# Editing a nanobody against Streptomyces Imm1

The surface that this nanobody covered on Imm1, an immunity protein from Streptomyces, was rich in aromatic rings and prolines, with acidic residues among them. It was formed mostly by loops, together with part of a strand and a short helix. Structures and changes in binding were all computed, and none was checked by measurement.

Target sequence, possibly a single domain of Imm1: MRTELTDAAIADGTAGTVLQVRLEDWFEVQIITGHTSQCSPRPASPHPSQWDLAASAPVGFAGPYDTLQVGLVPPLSAPEGWPQPLPAHPRQDPYDTSAAIWFGQVPAAQLRELVRAHGGENAHQYPSDEDWAQPYE

Starting nanobody: QVQLQESGGGLVQAGGSLRLSCAASAATFSRYAMGWYRQAPGKERAAAAAAPGPRHTWAADSVKGRFTISRDNAKNTVYLQMNSLKPEDTAVYYCAAWRLGGPARLYWGQGTQVTVSS

In silico complex, binder last:
């Protein structure tokens, strides 16, 4: 079972970049940490302003994280016990998969459990023709 | 670009069964994850079942064991078998598709009404 990207995101963060993780069952999860994200600890902004989210770690803090901001790409939906979703980006259609459904302050253990429940991380972004040809086990 | 057309909805008594179909027009249907969403009166549209790739399916807890998604890539068709129907399953059911391995865009069908009477 692959978990390398998830483990690295928890231990070292994503430095404000959305990390896209394909699961073995082909669902997609997105992960982000940084000074603009709903994660704990939250690093301080390198360019502070009155609009910054409150920080709980210094500039340059990379990890480890207790909670992360996690995006679930439809049709993947949140398991029981997850935090409430964050408000949708200002779009007319909340089901547009170019905008994952985001959850803030997701405990690292819940993220690992989600990834594990879907068989771990996939090495590939989409199925091959051989993948489709194989029968159900 | 994908066009989706649902069929098979209707009125059914509680405990009964229905099978929904969704015909897809797509150049490479095998590159799409497929799913079924439903929207009950006064509620938000929510995923009921998904077939995101080969040999893998998912169903929401409220329908697990009763609803089964399947797909036939040769016919560009996805199905939702609904068994042991309950009045709370009453909703408009939407077929949905999104392309794997590229910029995701969710494509929707027009919806088909399912009404479960007690």
């Amino acid at each position: 079972m692959r978990t390398e990207l998830t483990d690295a995101a928890i231990a070292d963060g994503t430095a404000g970049t959305v990390l896209q993780v394909r699961l073995e069952d082909w669902f997609e999860v997105q992960i982000i940490t940084g000074h603009t994200s709903q994660c704990s600890p939250r690093p301080a902004s390198p360019h502070p302003s009155q609009w910054d989210l409150a920080a709980s770690a210094p500039v340059g803090f990379a990890g480890p994280y207790d909670t992360l901001q996690v995006g679930l790409v439809p049709p993947l939906s949140a398991p029981e016990g997850w935090p409430q979703p964050l408000p949708a980006h200002p779009r007319q259609d909340p089901y547009d998969t170019s905008a994952a459904i985001w959850f803030g302050q997701v405990p690292a253990a819940q993220l690992r459990e989600l990834v594990r429940a879907h068989g771990g991380e996939n090495a590939h972004q989409y199925p091959s023709d051989e993948d489709w040809a194989q029968p159900y086990e | 670009q994908v066009q989706l057309q649902e069929s098979g909805g209707g009125l059914v008594q509680a405990g009964g069964s229905l099978r929904l179909s969704c015909a897809a027009s797509a150049a490479t249907f095998s590159r799409y994850a497929m799913g079924w969403y439903r929207q009950a009166p006064g509620k938000e549209r929510a995923a009921a079942a998904a077939a995101p790739g080969p040999r893998h399916t998912w169903a929401a807890d409220s329908v697990k064991g009763r609803f089964t998604i399947s797909r036939d890539n040769a016919k560009n068709t996805v199905y939702l078998q609904m068994n042991s129907l309950k009045p709370e399953d009453t909703a408009v059911y939407y077929c949905a598709a999104w392309r794997l391995g590229g910029p995701a865009r969710l494509y929707w069908g027009q919806g088909t009404q399912v009404t479960v009477s007690s």

Residues are numbered sequentially along each chain, not by an antibody scheme. All edits were in the binder, and each variant was made from and compared with the reference, the best design up to that point.

## R55W

R55W was predicted to bind worse. In CDR2, R55 had donated a hydrogen bond to the backbone of target D131 and lain against target Q134, P135 and Y136. The variant gave no reliable model of the complex, but a rigid indole probably could not reproduce the reach and hydrogen bonding of arginine.

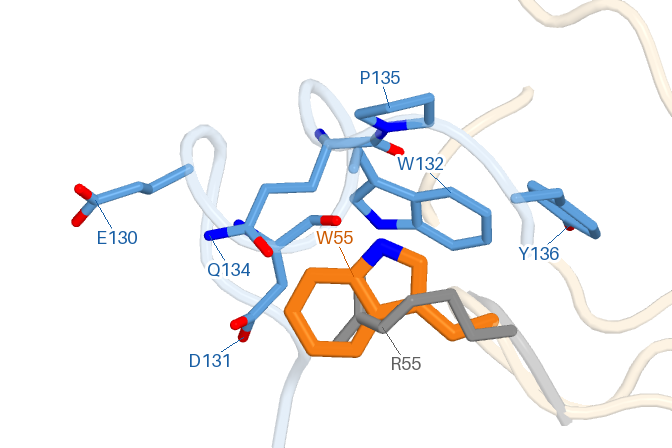
R55W is shown near target D131, Q134, P135 and Y136, with the old side chain gray, the new one orange and target residues blue. Each close-up shows one of several predicted models, with close polar atoms joined by dashes; some don't hold up in repeat predictions, and the text doesn't count them.

## P52F

Predicted affinity was lower with P52F. The compact CDR2 proline had rested on target W26 and F27. Aromatic neighbors can suit phenylalanine, but this variant could not be placed with confidence, perhaps because the ring was too large or the loop needed proline's rigidity.

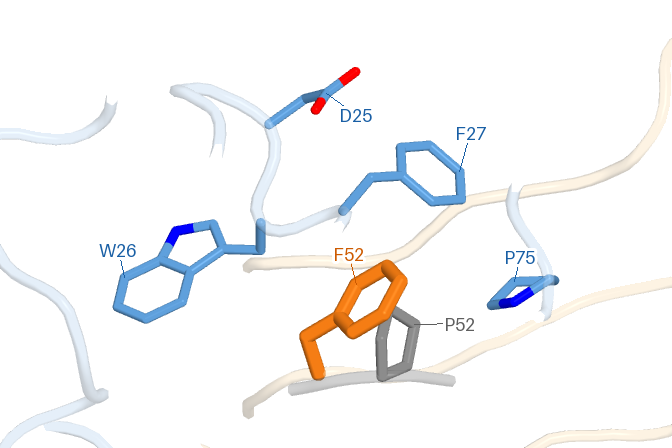
P52F is shown beside target W26 and F27.

## P52I + R105F

P52I + R105F was expected to reduce affinity. Isoleucine kept position 52 hydrophobic but removed the proline ring that met target W26 and F27, while R105 in CDR3 had only grazed target T97. The binding mode became uncertain, and the effects of the two edits could not be separated.

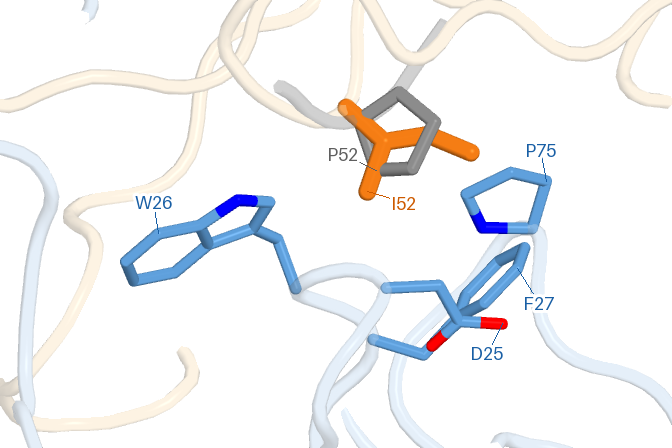
P52I is shown beside target W26 and F27.

## A50D

A50D was predicted to bind worse, and no dependable pose emerged. The methyl group of A50, in CDR2, had touched target F27 and P75. A carboxylate there would probably lose water without finding a polar partner.

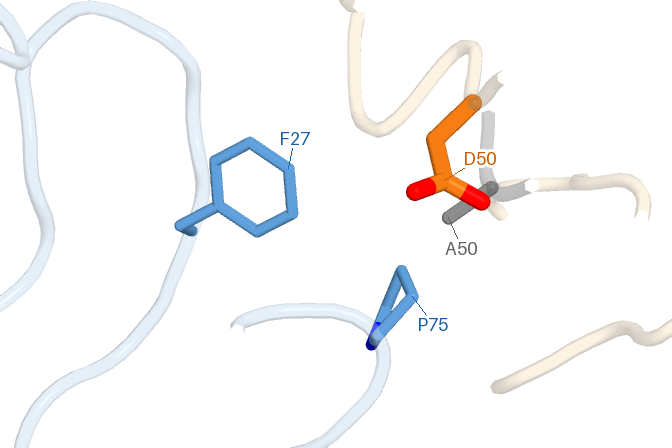
A50D is shown with target F27 and P75.

## G53L + T57N

With G53L + T57N, predicted affinity fell. Both CDR2 residues had made only marginal contact, G53 with target D25, W26 and W132, and T57 with target Y136. The variant's placement was unresolved, and these light contacts did not explain the loss.

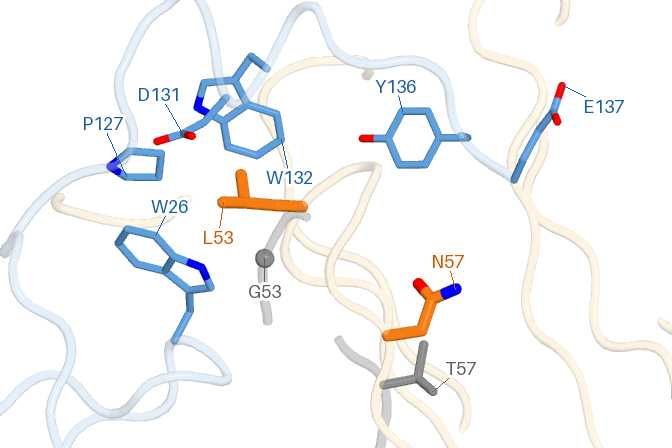
G53L + T57N is shown among target W26, P127, D131, W132 and Y136.

## S30D + L106K

S30D + L106K was expected to reduce affinity greatly. S30 in CDR1 had lain against target W132 and hydrogen-bonded to it through the backbone. L106 in CDR3 had contacted target P74 and T97, with a backbone hydrogen bond to the latter. No trustworthy pose remained, and charge beside either largely nonpolar patch could have been responsible.

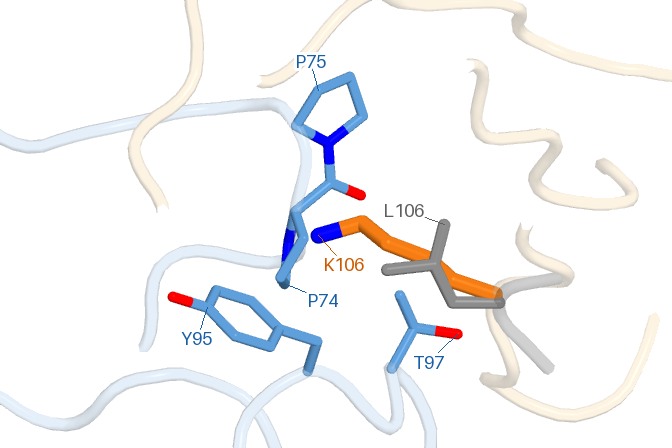
L106K is shown on the earlier design's pose, near target P74, P75, Y95 and T97.

## G53F + L106I

G53F + L106I was predicted to bind much worse. Phenylalanine added bulk where glycine had skirted target W26 and W132, and isoleucine moved a branch closer to the backbone beside target P74 and T97. Crowding in CDR2 was plausible, but without a reliable model neither edit could be singled out.

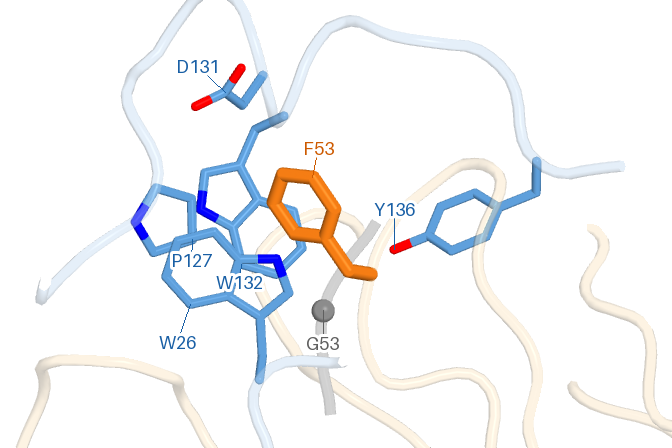
G53F is shown near target W26, P127, D131 and W132.

## P54R + R55G + L106K

Predicted affinity was far lower for P54R + R55G + L106K, which had no well-defined pose. P54 had nestled among target W26, P127, D131 and W132. The edits replaced that compact ring, removed the arginine that bonded to target D131, and again put a charge near target P74. Moving arginine one position along evidently did not compensate.

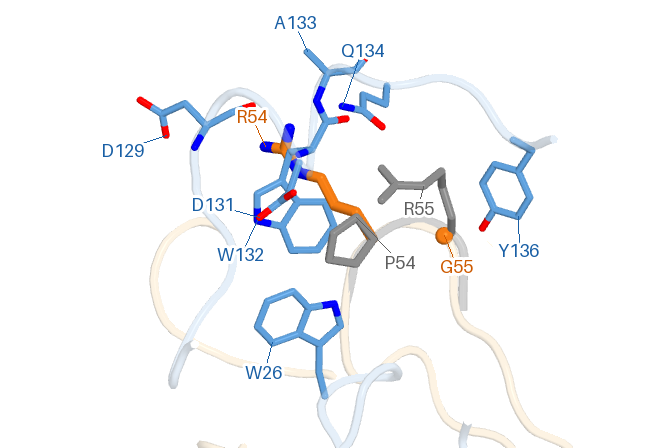
P54R + R55G is shown on the earlier design's pose, near target W26, D131, W132 and Y136.

## G101Y

G101Y was expected to enhance affinity, and it became the reference. Glycine in CDR3 had only brushed target R22, Q125 and Y126. Tyrosine lay against target Y126 and P127 and hydrogen-bonded to the P127 backbone, while binder L100 gained a backbone hydrogen bond to target R22. In this setting, the additions apparently outweighed the loss of packing between binder R55 and target Y136, and between binder L106 and target T97.

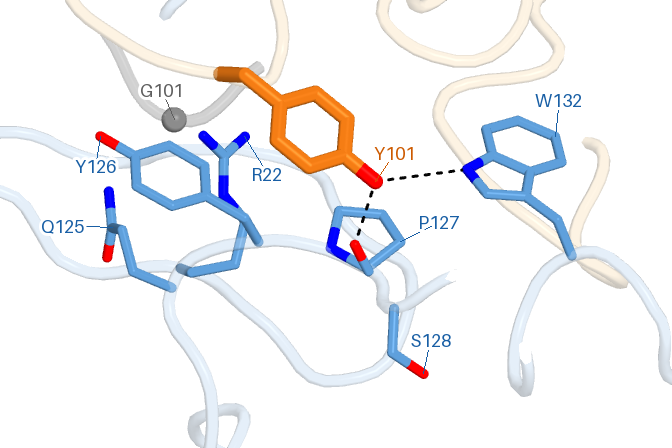
G101Y is shown with target R22, Q125, Y126 and P127.

## P52I + L100P + Y101G

P52I + L100P + Y101G was predicted to bind far worse than the new reference. It removed the tyrosine's contacts and the proline beside target W26 and F27. Proline at 100, lacking an amide hydrogen, may also have disturbed the backbone bond to target R22, although the model was too uncertain to show this.

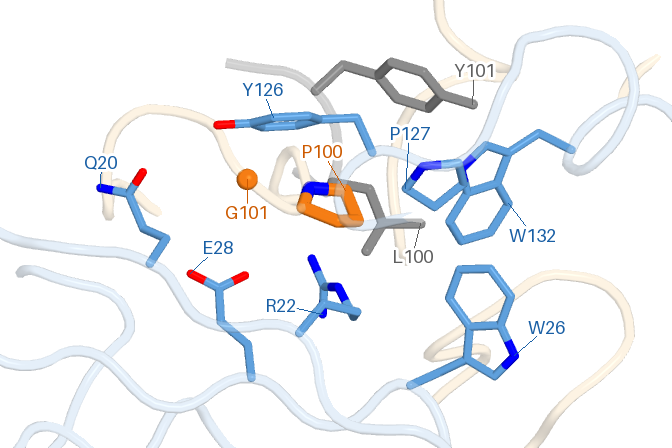
L100P + Y101G is shown near target R22, Y126 and P127.

## P52I + Y101G

P52I + Y101G also gave much lower predicted affinity and no credible pose, so L100P was not needed for a large loss. This sequence was simply the starting design with P52I. Since the start had a defined pose, the comparison suggested that isoleucine was a poor substitute for proline against target W26 and F27.

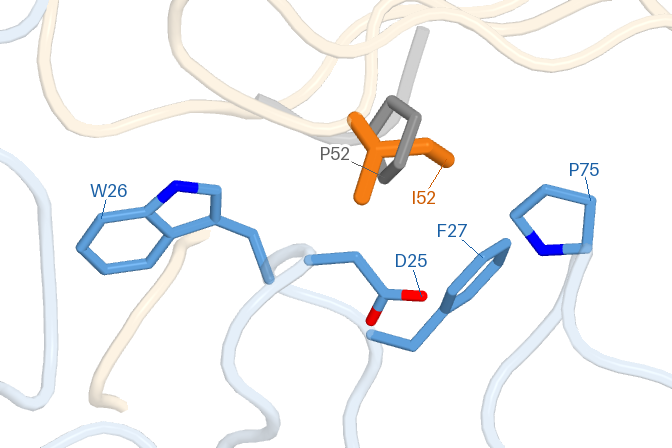
P52I is shown with target D25, W26, F27 and P75.

## W98H + R105F + L106F

W98H + R105F + L106F was predicted to bind much better, and all three CDR3 edits were carried forward. W98 had covered target P74 and P75, whereas the smaller histidine met target V73. L106 had no persistent contact in the reference, but phenylalanine lay against target V73, P74 and A99. F105 stayed peripheral, grazing target Y95 and T97.

Elsewhere, binder R31 contacted target Y126, and binder R55 engaged target D131 and Y136. Binder A50 lost target F27, and binder Y101 lost its packing and hydrogen bond with target P127. A better fit to the nonpolar patch around target V73 was a likely explanation, though no edit was tested alone.

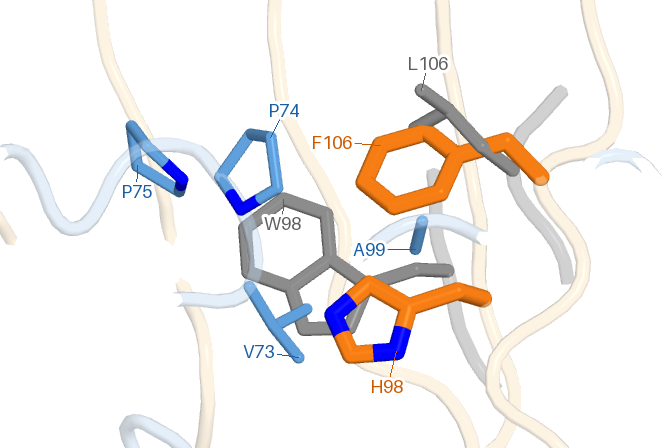
L106F + W98H is shown against target V73, P74, P75 and A99.

## R55M + F105R

R55M + F105R was expected to reduce affinity sharply, and the complex could not be modelled with confidence. Methionine kept a long, flexible side chain beside target Q134, P135 and Y136 but could not donate arginine's hydrogen bond to target D131. This agreed with R55W, although reversing the peripheral F105 may have contributed.

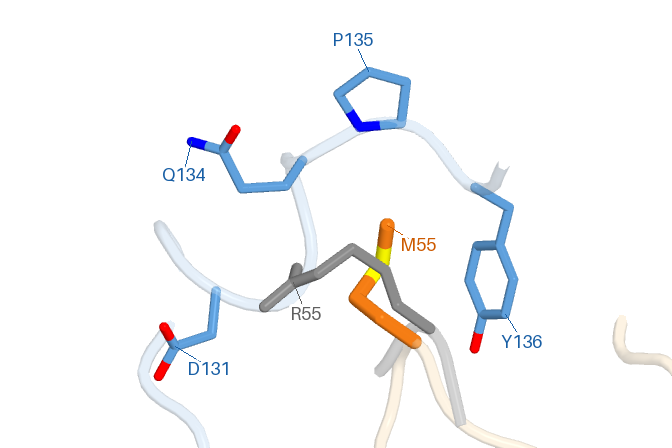
R55M is shown on the earlier design's pose, near target D131, Q134, P135 and Y136.

## S30E + G53L + F106Y

For S30E + G53L + F106Y, predicted affinity was much lower. The binder shifted, and E30 lost the hold that serine had on target W132. L53 pressed against target W26, P127, D131 and W132, while Y106 kept target P74 and A99 but lost V73.

Binder Y37 and Y101 gained contacts, but binder R31, A47 and P52 separated from target Y126, P75 and W26, respectively. The leucine may have made its new contacts by displacing an arrangement that already fitted.

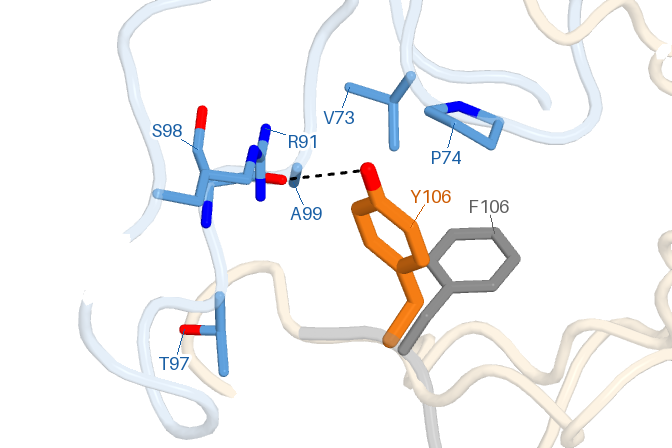
F106Y is shown near target V73, P74 and A99.

## L100Y + A104V

L100Y + A104V was predicted to bind better and became the reference. Tyrosine kept leucine's backbone hydrogen bond to target R22 and its packing on R22 and P127, and also reached target Y126. Valine extended alanine's contact with target V73 to target A99. Either enlargement in CDR3 could have helped by covering more surface.

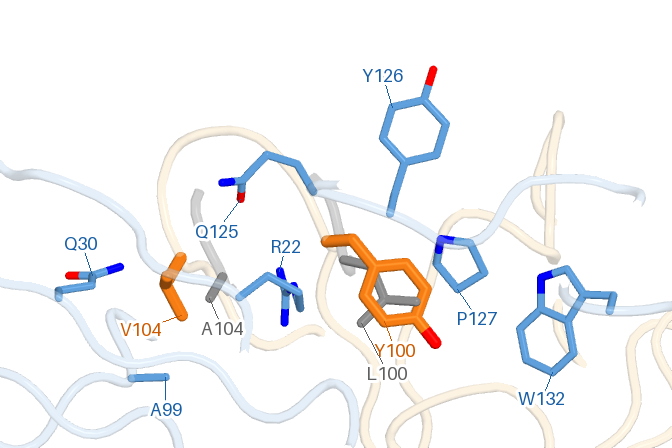
L100Y + A104V is shown with target R22, A99, Y126 and P127.

## Y100L + Y101G

Y100L + Y101G was expected to enhance affinity, and both reversions were kept. Leucine still contacted target R22, Y126 and P127, though without the backbone hydrogen bond. Y101 had by then only skimmed target Q125 and Y126, so glycine gave up little. Binder P54 gained a backbone hydrogen bond to target W26. The contacts did not fully explain the gain, but the earlier benefit of Y101 seemed to depend on the surrounding loop.

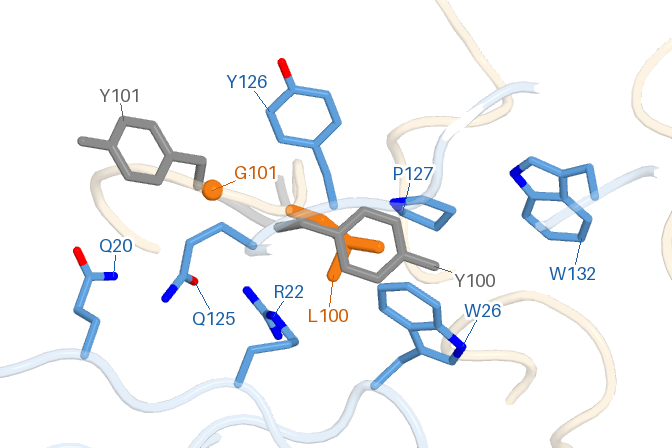
Y100L + Y101G is shown near target R22, Q125, Y126 and P127.

## What the predictions favor

The last variant was the best overall. It differed from the start by W98H + A104V + R105F + L106F, had a confidently modelled interface and was predicted to bind far better.

Final nanobody: QVQLQESGGGLVQAGGSLRLSCAASAATFSRYAMGWYRQAPGKERAAAAAAPGPRHTWAADSVKGRFTISRDNAKNTVYLQMNSLKPEDTAVYYCAAHRLGGPVFFYWGQGTQVTVSS

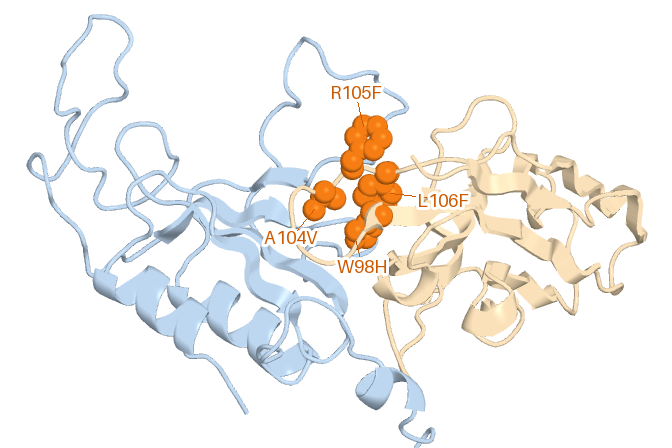
The final complex is shown with the target pale blue, the binder pale orange and side chains that differ from the start as orange spheres.

Against target W26, F27 and W132, the predictions favored keeping CDR2 compact, with binder P52, G53 and P54, and W58 alongside target F27 and P75. They favored arginine at binder 55 to reach the backbone of target D131, and a small, uncharged residue at binder 30 beside target W132.

In CDR3, they favored hydrophobic V104 and F106 over target V73 and P74, in combination with H98 and F105. Leucine at binder 100 sufficed for target R22, Y126 and P127, while tyrosine at 101 helped only in some settings.

The predictions disfavored replacing binder P52 or R55, adding bulk at 53, and placing charge at 30, 50 or 106. The evidence was most direct at 50, 52 and 55, because the other positions were changed only in combination.